Engineer: The target is a SpoVT-AbrB domain-containing protein from Spirochaetota: MELSIIEIGNSKGIRIPKPILEQCNIKDNVTLSVENNSIVIKPIEKRGFSNTFENIPNMSDLDIQLMLRNVDITTLAISLAGANEDIKNKIFKNLSRNAYEMIVQRVKNIEENDAKNILIEMNRAKLLKVMD

The starting binder is a nanobody: QVQLAESGGGLVQAGGSLRLSCAASGRTSIINVMGWFRQAPGKERDFVAGINLDDGGRYYADSVKGRFTITRDNYKNTLYLQMDSLKPEDTAVYYCKGFNSEYPNDPDYNVWGQGTLVTVSS

A model of the two together, with the target as the first chain:
């Protein structure tokens, strides 16, 4: 595939076709390097997960276990209140039986709280920050 | 004991703006979260916006994101809700709440204001 160089002020650019961006999983930002007189563009690498709560079912079990090592059980429990089953099941399969039992009870207590929405949002933000 | 006093409610046309205030007094050190809730006629009380007083984190219900802004004046112990682009469905009694996130179900660490009415006419 041939691409035309375009002028951007005092520098140059290229328009990368959408299929190429999707094939390489490039979204907003890239790394750029030079190797053997070639320009190399790579996606910004993360540990294989995105920073959204809804992406938890798509994370590897290893990434989930790393997240769980760095978050307290109360933060985890409140984060799971109101979560869909796919998210809950992904987390629960990576927990000990004792941790699972403690979390189920705490989730029930938060679901009846009149401030549950802000408590959930605060704790999901904490959980996601652990992955960052 | 903590007391919360809301003000700033009133009648406004759709597309207009209002700013609500919530003044906190008394033993405010037991509160680490403040927020706004609203109750429309015949509805349950719904979360609107909140702020974590420890780290300044701000939280909004999806229905108000981009239109409402929560801010805090640390020197006056006063919470504000700037409401822009108001819609008739924003009509409700707005309540200020303060609580401690470490004791979310303990009534000794949860306090409500008395509410201020916001009416948005079409």
């Amino acid at each position: 595939m041939e691409l035309s160089i375009i002028e951007i002020g005092n520098s140059k650019g290229i328009r990368i076709p959408k299929p190429i961006l999707e094939q390489c999983n490039i979204k907003d930002n890239v790394t750029l390097s030079v190797e053997n007189n070639s320009i190399v563009i790579k996606p910004i690498e993360k540990r294989g997960f995105s920073n959204t709560f809804e992406n938890i079912p798509n994370m590897s079990d290893l990434d989930i276990q790393l997240m769980l090592r760095n978050v307290d059980i109360t933060t985890l429990a409140i984060s799971l209140a109101g979560a869909n089953e796919d998210i809950k099941n992904k987390i629960f399969k990576n927990l000990s039986r004792n941790a699972y039992e403690m979390i189920v009870q705490r989730v029930k207590n938060i679901e009846e709280n009149d401030a549950k929405n802000i408590l959930i949002e605060m704790n999901r933000a904490k959980l996601l920050k652990v992955m960052d | 004991q903590v007391q919360l006093a809301e003000s700033g409610g009133g009648l406004v046309q759709a597309g207009g703006s209002l700013r609500l205030s919530c003044a906190a007094s008394g033993r405010t050190s037991i509160i680490n979260v403040m927020g706004w809730f609203r109750q429309a006629p015949g509805k349950e009380r719904d979360f609107v916006a909140g702020i974590n007083l420890d780290d300044g984190g701000r939280y909004y219900a999806d229905s108000v994101k981009g239109r409402f802004t929560i801010t805090r004046d640390n020197y006056k112990n006063t919470l504000y809700l700037q409401m822009d682009s108001l819609k008739p469905e924003d009509t409700a009694v707005y309540y200020c709440k303060g609580f401690n996130s470490e004791y979310p179900n303990d009534p000794d660490y949860n306090v409500w204001g008395q509410g201020t009415l916001v009416t948005v006419s079409s």

Numbering each chain sequentially, how does it sit?

Analyst: Every structure and binding change here is computed by a model, not measured. The binder's V33 in CDR1 and N52 and Y59 in CDR2 gather around target M122, with V33 and Y59 also reaching I118. In CDR3, F99 lies against target A115, I118 and L119, P104 meets I110 and L119, and K97 forms a salt bridge with D114. The binder's N105 and the backbone of P104 hydrogen-bond to target N113. Framework residues F37, F47 and W112 line the target's stretch from D114 to I118.

Engineer: That's our first template. What's V33S/P104L likely to do to binding?

Analyst: Likely diminish it. In the template, V33 covers target I118 and M122, while P104 touches I110 and L119. Serine offers less nonpolar surface, and leucine removes proline's constraint on the loop. Either could matter, but the mutant has no reliable placement to inspect.

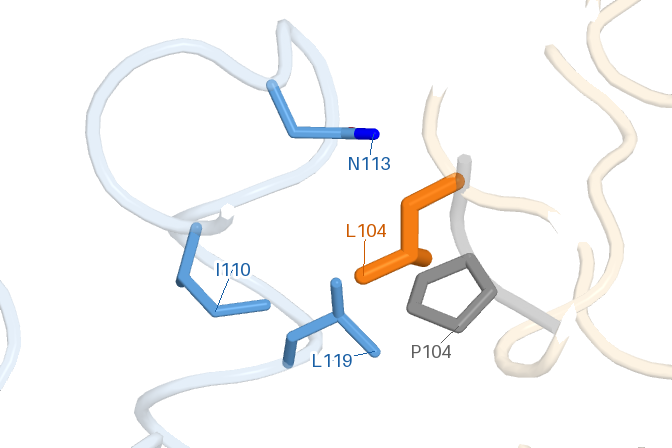
P104L near target I110, N113 and L119, with the old side chain gray, the new one orange and target residues blue. Here and below, any dashes link polar atoms that lie close in one sampled model; the text goes by what most predictions agree on, which may be fewer bonds.

Engineer: Does V33I alone enhance binding?

Analyst: No, it's predicted to reduce binding, and the model can't settle on a pose. Isoleucine keeps the hydrophobic character that suits target I118 and M122, so this CDR1 position may be sensitive to shape, down to one extra carbon.

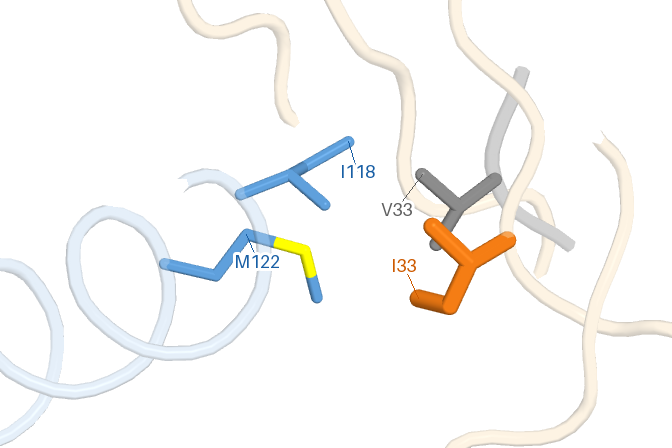
V33I beside target I118 and M122.

Engineer: Say we engineer P104Y/N110S into CDR3. Gain, loss, or no real change?

Analyst: A predicted gain, and this becomes the template. Y104 keeps proline's contacts with target I110 and L119 and the backbone hydrogen bond to N113, and it also reaches I78. The ring plausibly covers more of that hydrophobic patch. Binder position 110 has no consistent contact before or after, though the pairing leaves its share unknown.

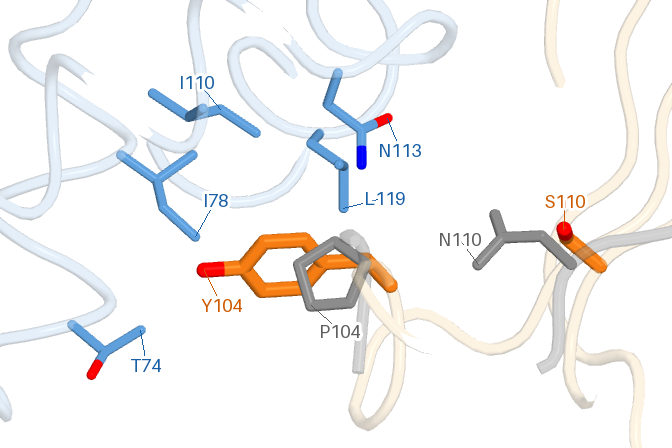
P104Y/N110S with target T74, I78, I110, N113 and L119.

Engineer: Judge N52Y/N105T: does binding drop?

Analyst: Yes, sharply in the prediction, with no dependable pose. The binder's N52 rests against target M122, where tyrosine may be too bulky. Its N105 hydrogen-bonds to target N113, which the shorter, branched threonine may not reach. I can't separate the two.

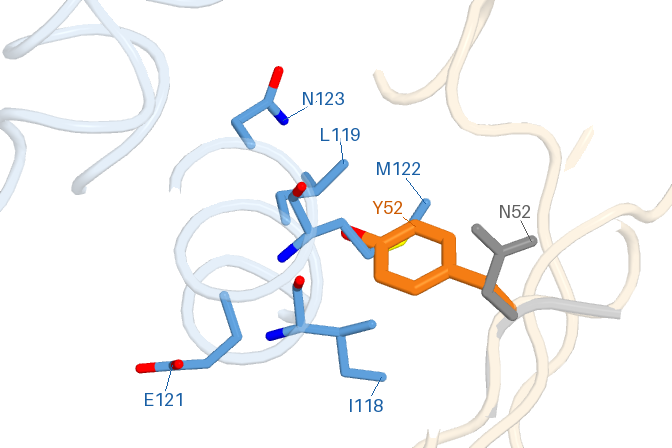
N52Y laid onto the template's pose, near target I118, L119, E121, M122 and N123.

Engineer: What's R58P/F99N likely to do?

Analyst: Likely enhance binding greatly, so both edits enter the template. The binder shifts on the target. Where F99 lay against target A115, I118 and L119, N99 hydrogen-bonds to D114 and the backbone of I118, and nestles against N117 and I118.

The framework rearranges too. F37 trades target A115 for K116, and F47 leaves N117 and I118. Target K116 also gains a salt bridge from E44 and a hydrogen bond from the backbone of R45. A small amide seems suited to this polar loop. Position 58 in CDR2 has no lasting contact either way, but proline could act indirectly.

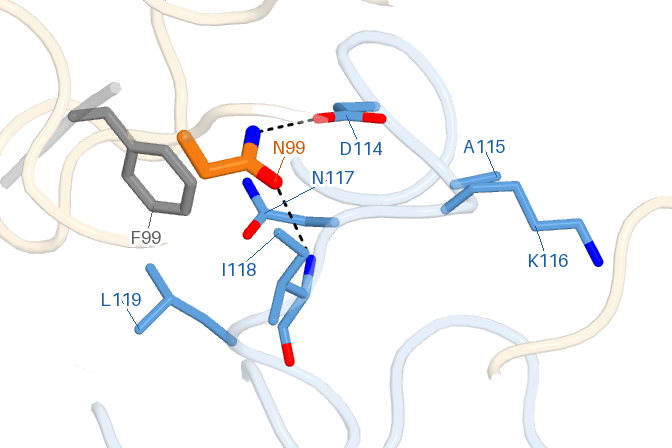
F99N with the target stretch from D114 to L119.

Engineer: Does I51V/Y104G enhance binding?

Analyst: No, the model expects a large reduction. In the shifted pose, Y104 spans target T74, I78, I110 and L119. Glycine keeps only the backbone hydrogen bond, now to N117, and the binder's S101 loses L119 as well. Position 51 in CDR2 just grazes target M122 with either residue, so the missing ring is the likelier cause.

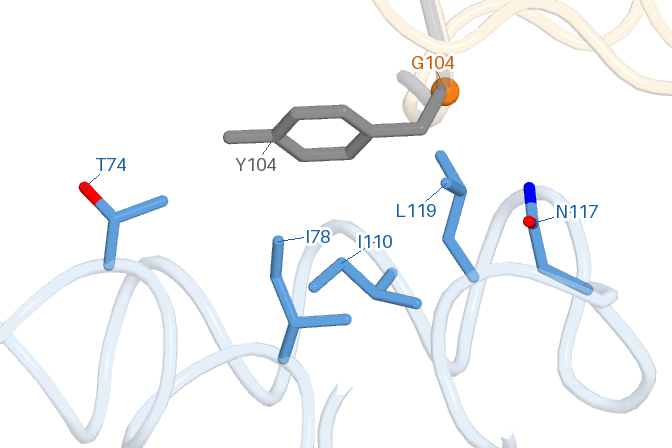
Y104G with target T74, I78, I110, N117 and L119.

Engineer: Suppose we make Y59D/S110R. Gain, loss, or no real change?

Analyst: No real change is predicted, and the template stays. Position 59 moves from target A125 to M122. The binder's S110, which in this pose hydrogen-bonds to target D114, becomes an arginine that leans on D114 and N113 and hydrogen-bonds to N113's side chain and backbone. Both edits may be neutral, or they may cancel.

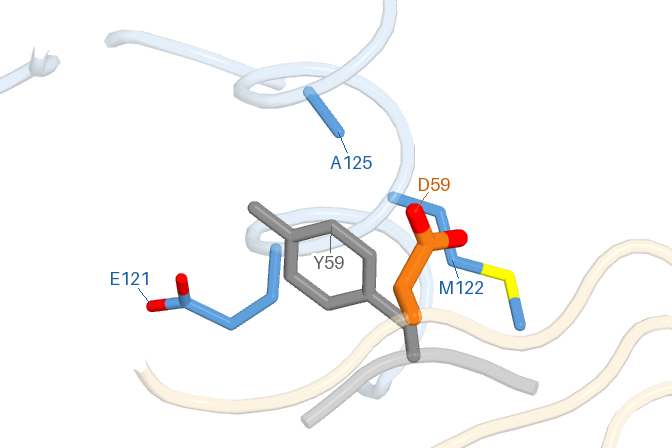
Y59D near target E121, M122 and A125.

Engineer: Judge G57S/N99F: does binding drop?

Analyst: Yes, it's predicted to drop. F99 returns to target A115, I118 and L119, and asparagine's hydrogen bonds disappear. The framework slides back to its earlier contacts, so F37, E44 and R45 all let go of target K116. Position 57 in CDR2 makes no stable contact either way. Since P58 is still present, position 99 probably chooses the pose.

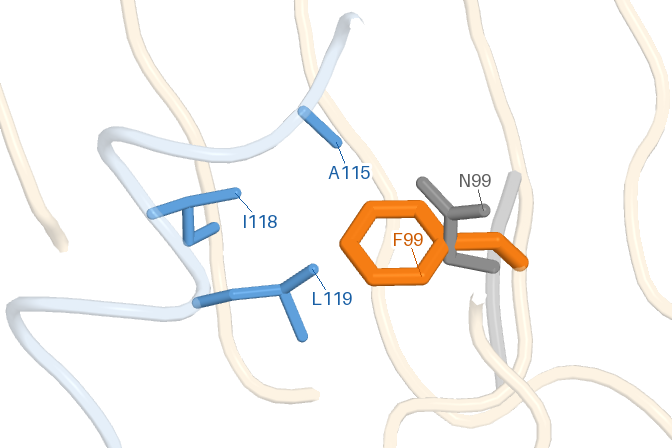
N99F with target A115, I118 and L119, the old binder laid onto the new pose.

Engineer: What's Y103N likely to do?

Analyst: Likely nothing, so we keep the tyrosine. Neither side chain engages the target consistently at this CDR3 position. Sitting next to a contact residue like Y104 doesn't make a residue part of the interface.

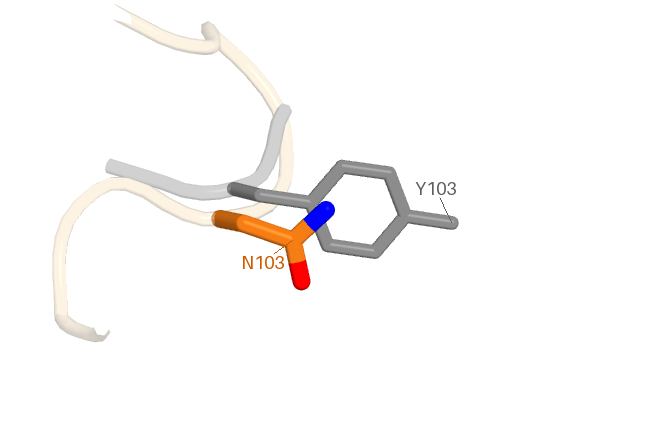
Y103N, with no target residue close enough to draw.

Engineer: Does Y59W enhance binding?

Analyst: No, modelled binding falls steeply. Tyrosine touches target A125, whereas tryptophan finds no steady partner and the binder shifts. The larger ring may not fit there in the template's pose.

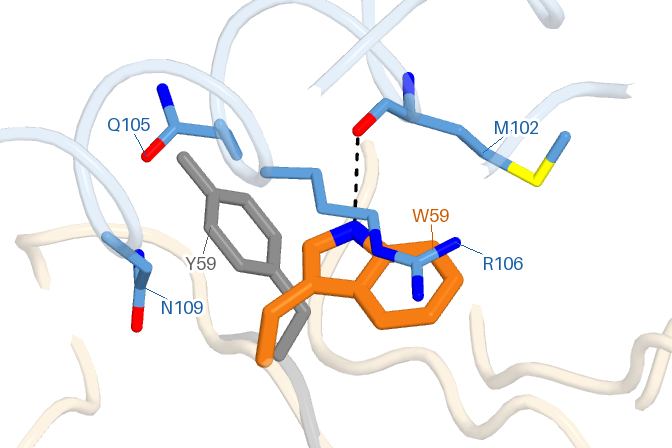
Y59W with target M102, Q105, R106 and N109, the old binder laid onto the new pose.

Engineer: Say we put in N99F/Y104P. Gain, loss, or no real change?

Analyst: A large predicted loss, with no convincing pose. Restoring both starting residues removes the amide that bonds to target D114 and I118, along with the ring covering T74, I78, I110 and L119. CDR3 presumably loses its polar and hydrophobic anchors together.

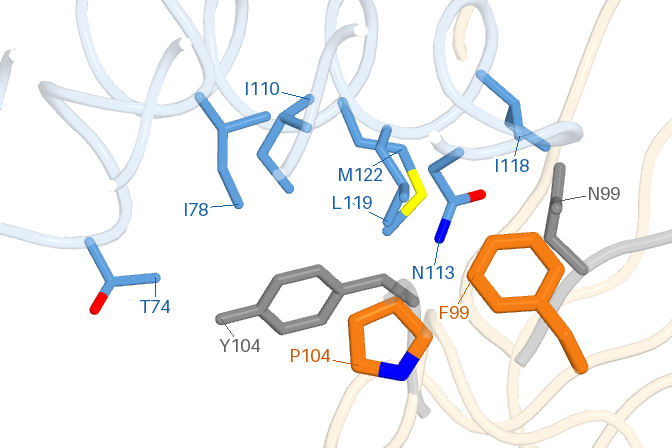
N99F/Y104P with target T74, I78, I110, N113, I118, L119 and M122.

Engineer: Judge S110G: does binding drop?

Analyst: Yes, heavily by the prediction, and the placement becomes uncertain. Glycine can't make serine's hydrogen bond to target D114, and it may loosen CDR3. Arginine was tolerated alongside Y59D, so the need may be for a polar side chain rather than serine specifically.

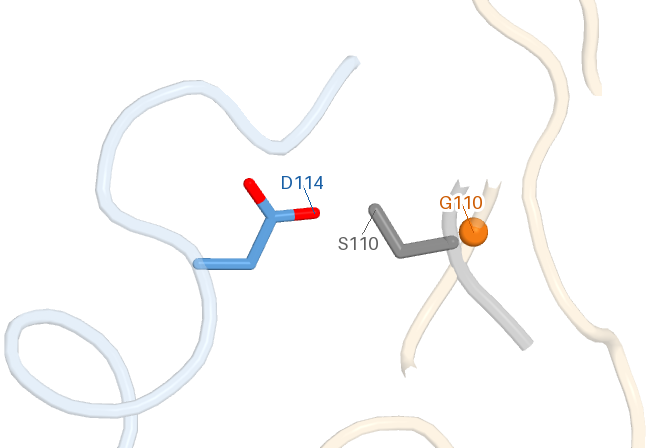
S110G laid onto the template's pose, beside target D114.

Engineer: What's V33D/G35F likely to do?

Analyst: Likely diminish binding severely, leaving no trustworthy pose. Aspartate puts a charge where valine meets the nonpolar target residues I118 and M122. Nearby in CDR1, G35 only brushes I118, and a phenyl ring could crowd the interface or the binder's own fold. Either could be responsible.

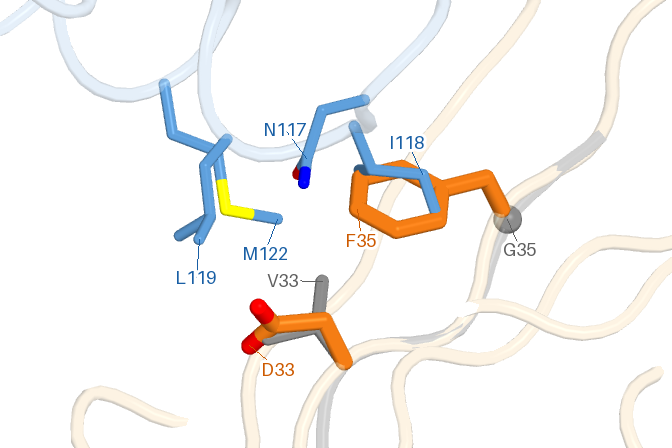
V33D/G35F laid onto the template's pose, near target N117, I118, L119 and M122.

Engineer: Does Y59T enhance binding?

Analyst: Yes, it's expected to, and it joins the template. Threonine sits against target M122 instead of A125. A compact side chain with a methyl group may fit the methionine better than a ring does. That agrees with the tryptophan result. Aspartate also reached M122 without a net gain, but it is charged and came with another edit.

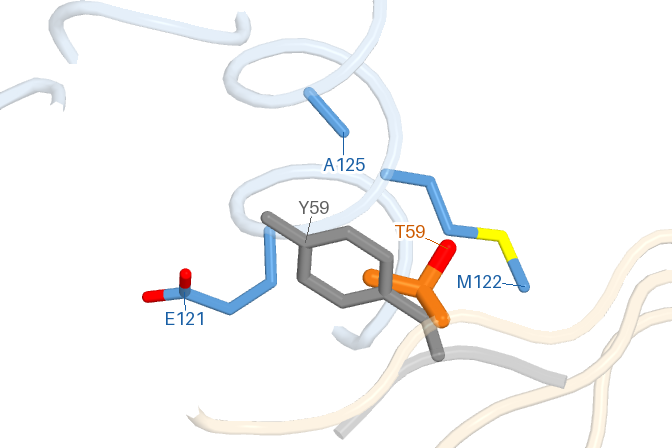
Y59T near target E121, M122 and A125.

Engineer: And if we engineer T59Y/N99F: gain, loss, or no real change?

Analyst: A large loss in predicted binding. Y59 lies against target E121 and M122, and F99 gives up asparagine's hydrogen bonds to return to A115, I118 and L119. Again the framework releases target K116 and resumes its old contacts. Both edits probably contribute, and the pose change echoes G57S/N99F.

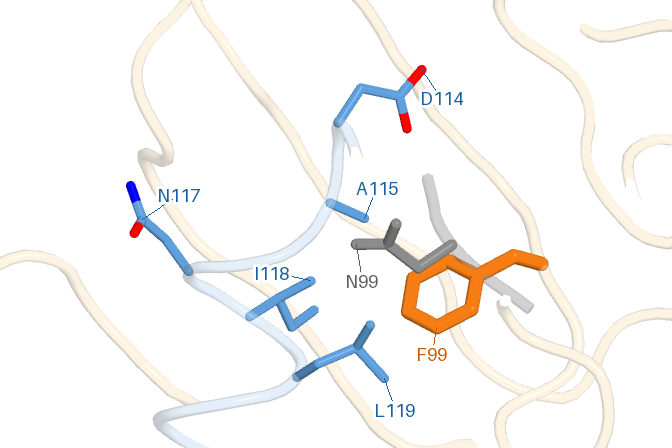
N99F with target D114, A115, N117, I118 and L119.

Engineer: Which design is best overall?

Analyst: The template carrying R58P/Y59T/F99N/P104Y/N110S. It has a confidently modelled interface and far better predicted binding than the start. Its sequence is: QVQLAESGGGLVQAGGSLRLSCAASGRTSIINVMGWFRQAPGKERDFVAGINLDDGGPTYADSVKGRFTITRDNYKNTLYLQMDSLKPEDTAVYYCKGNNSEYYNDPDYSVWGQGTLVTVSS

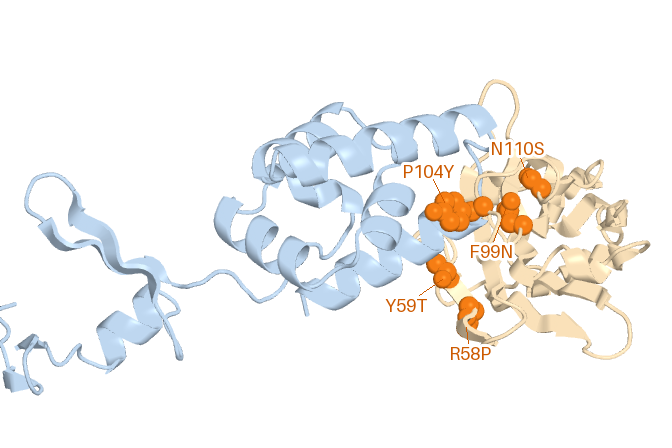
The final complex, with the target pale blue, the binder pale orange and side chains that differ from the start as orange spheres.

Engineer: So what does this target want from a binder?

Analyst: The predictions favor polar partners for its loop and well-fitted nonpolar surface for its helices. At the loop, they favor a small amide at binder position 99, with K97 and a polar residue at 110 also engaging target D114. That pose lets framework F37, E44, R45 and W112 gather around target K116, while the binder's N105 hydrogen-bonds to target I110 and N113.

On the helices, they favor an aromatic ring at binder position 104 across target T74, I78, I110 and L119, valine at 33 against I118 and M122, and a compact threonine at 59 beside M122. Position 103 tolerates asparagine.

They disfavor tryptophan at 59, glycine at 110 and even isoleucine at 33. Phenylalanine at 99, glycine at 104 and N52Y/N105T also look unfavorable, though that evidence comes from paired edits.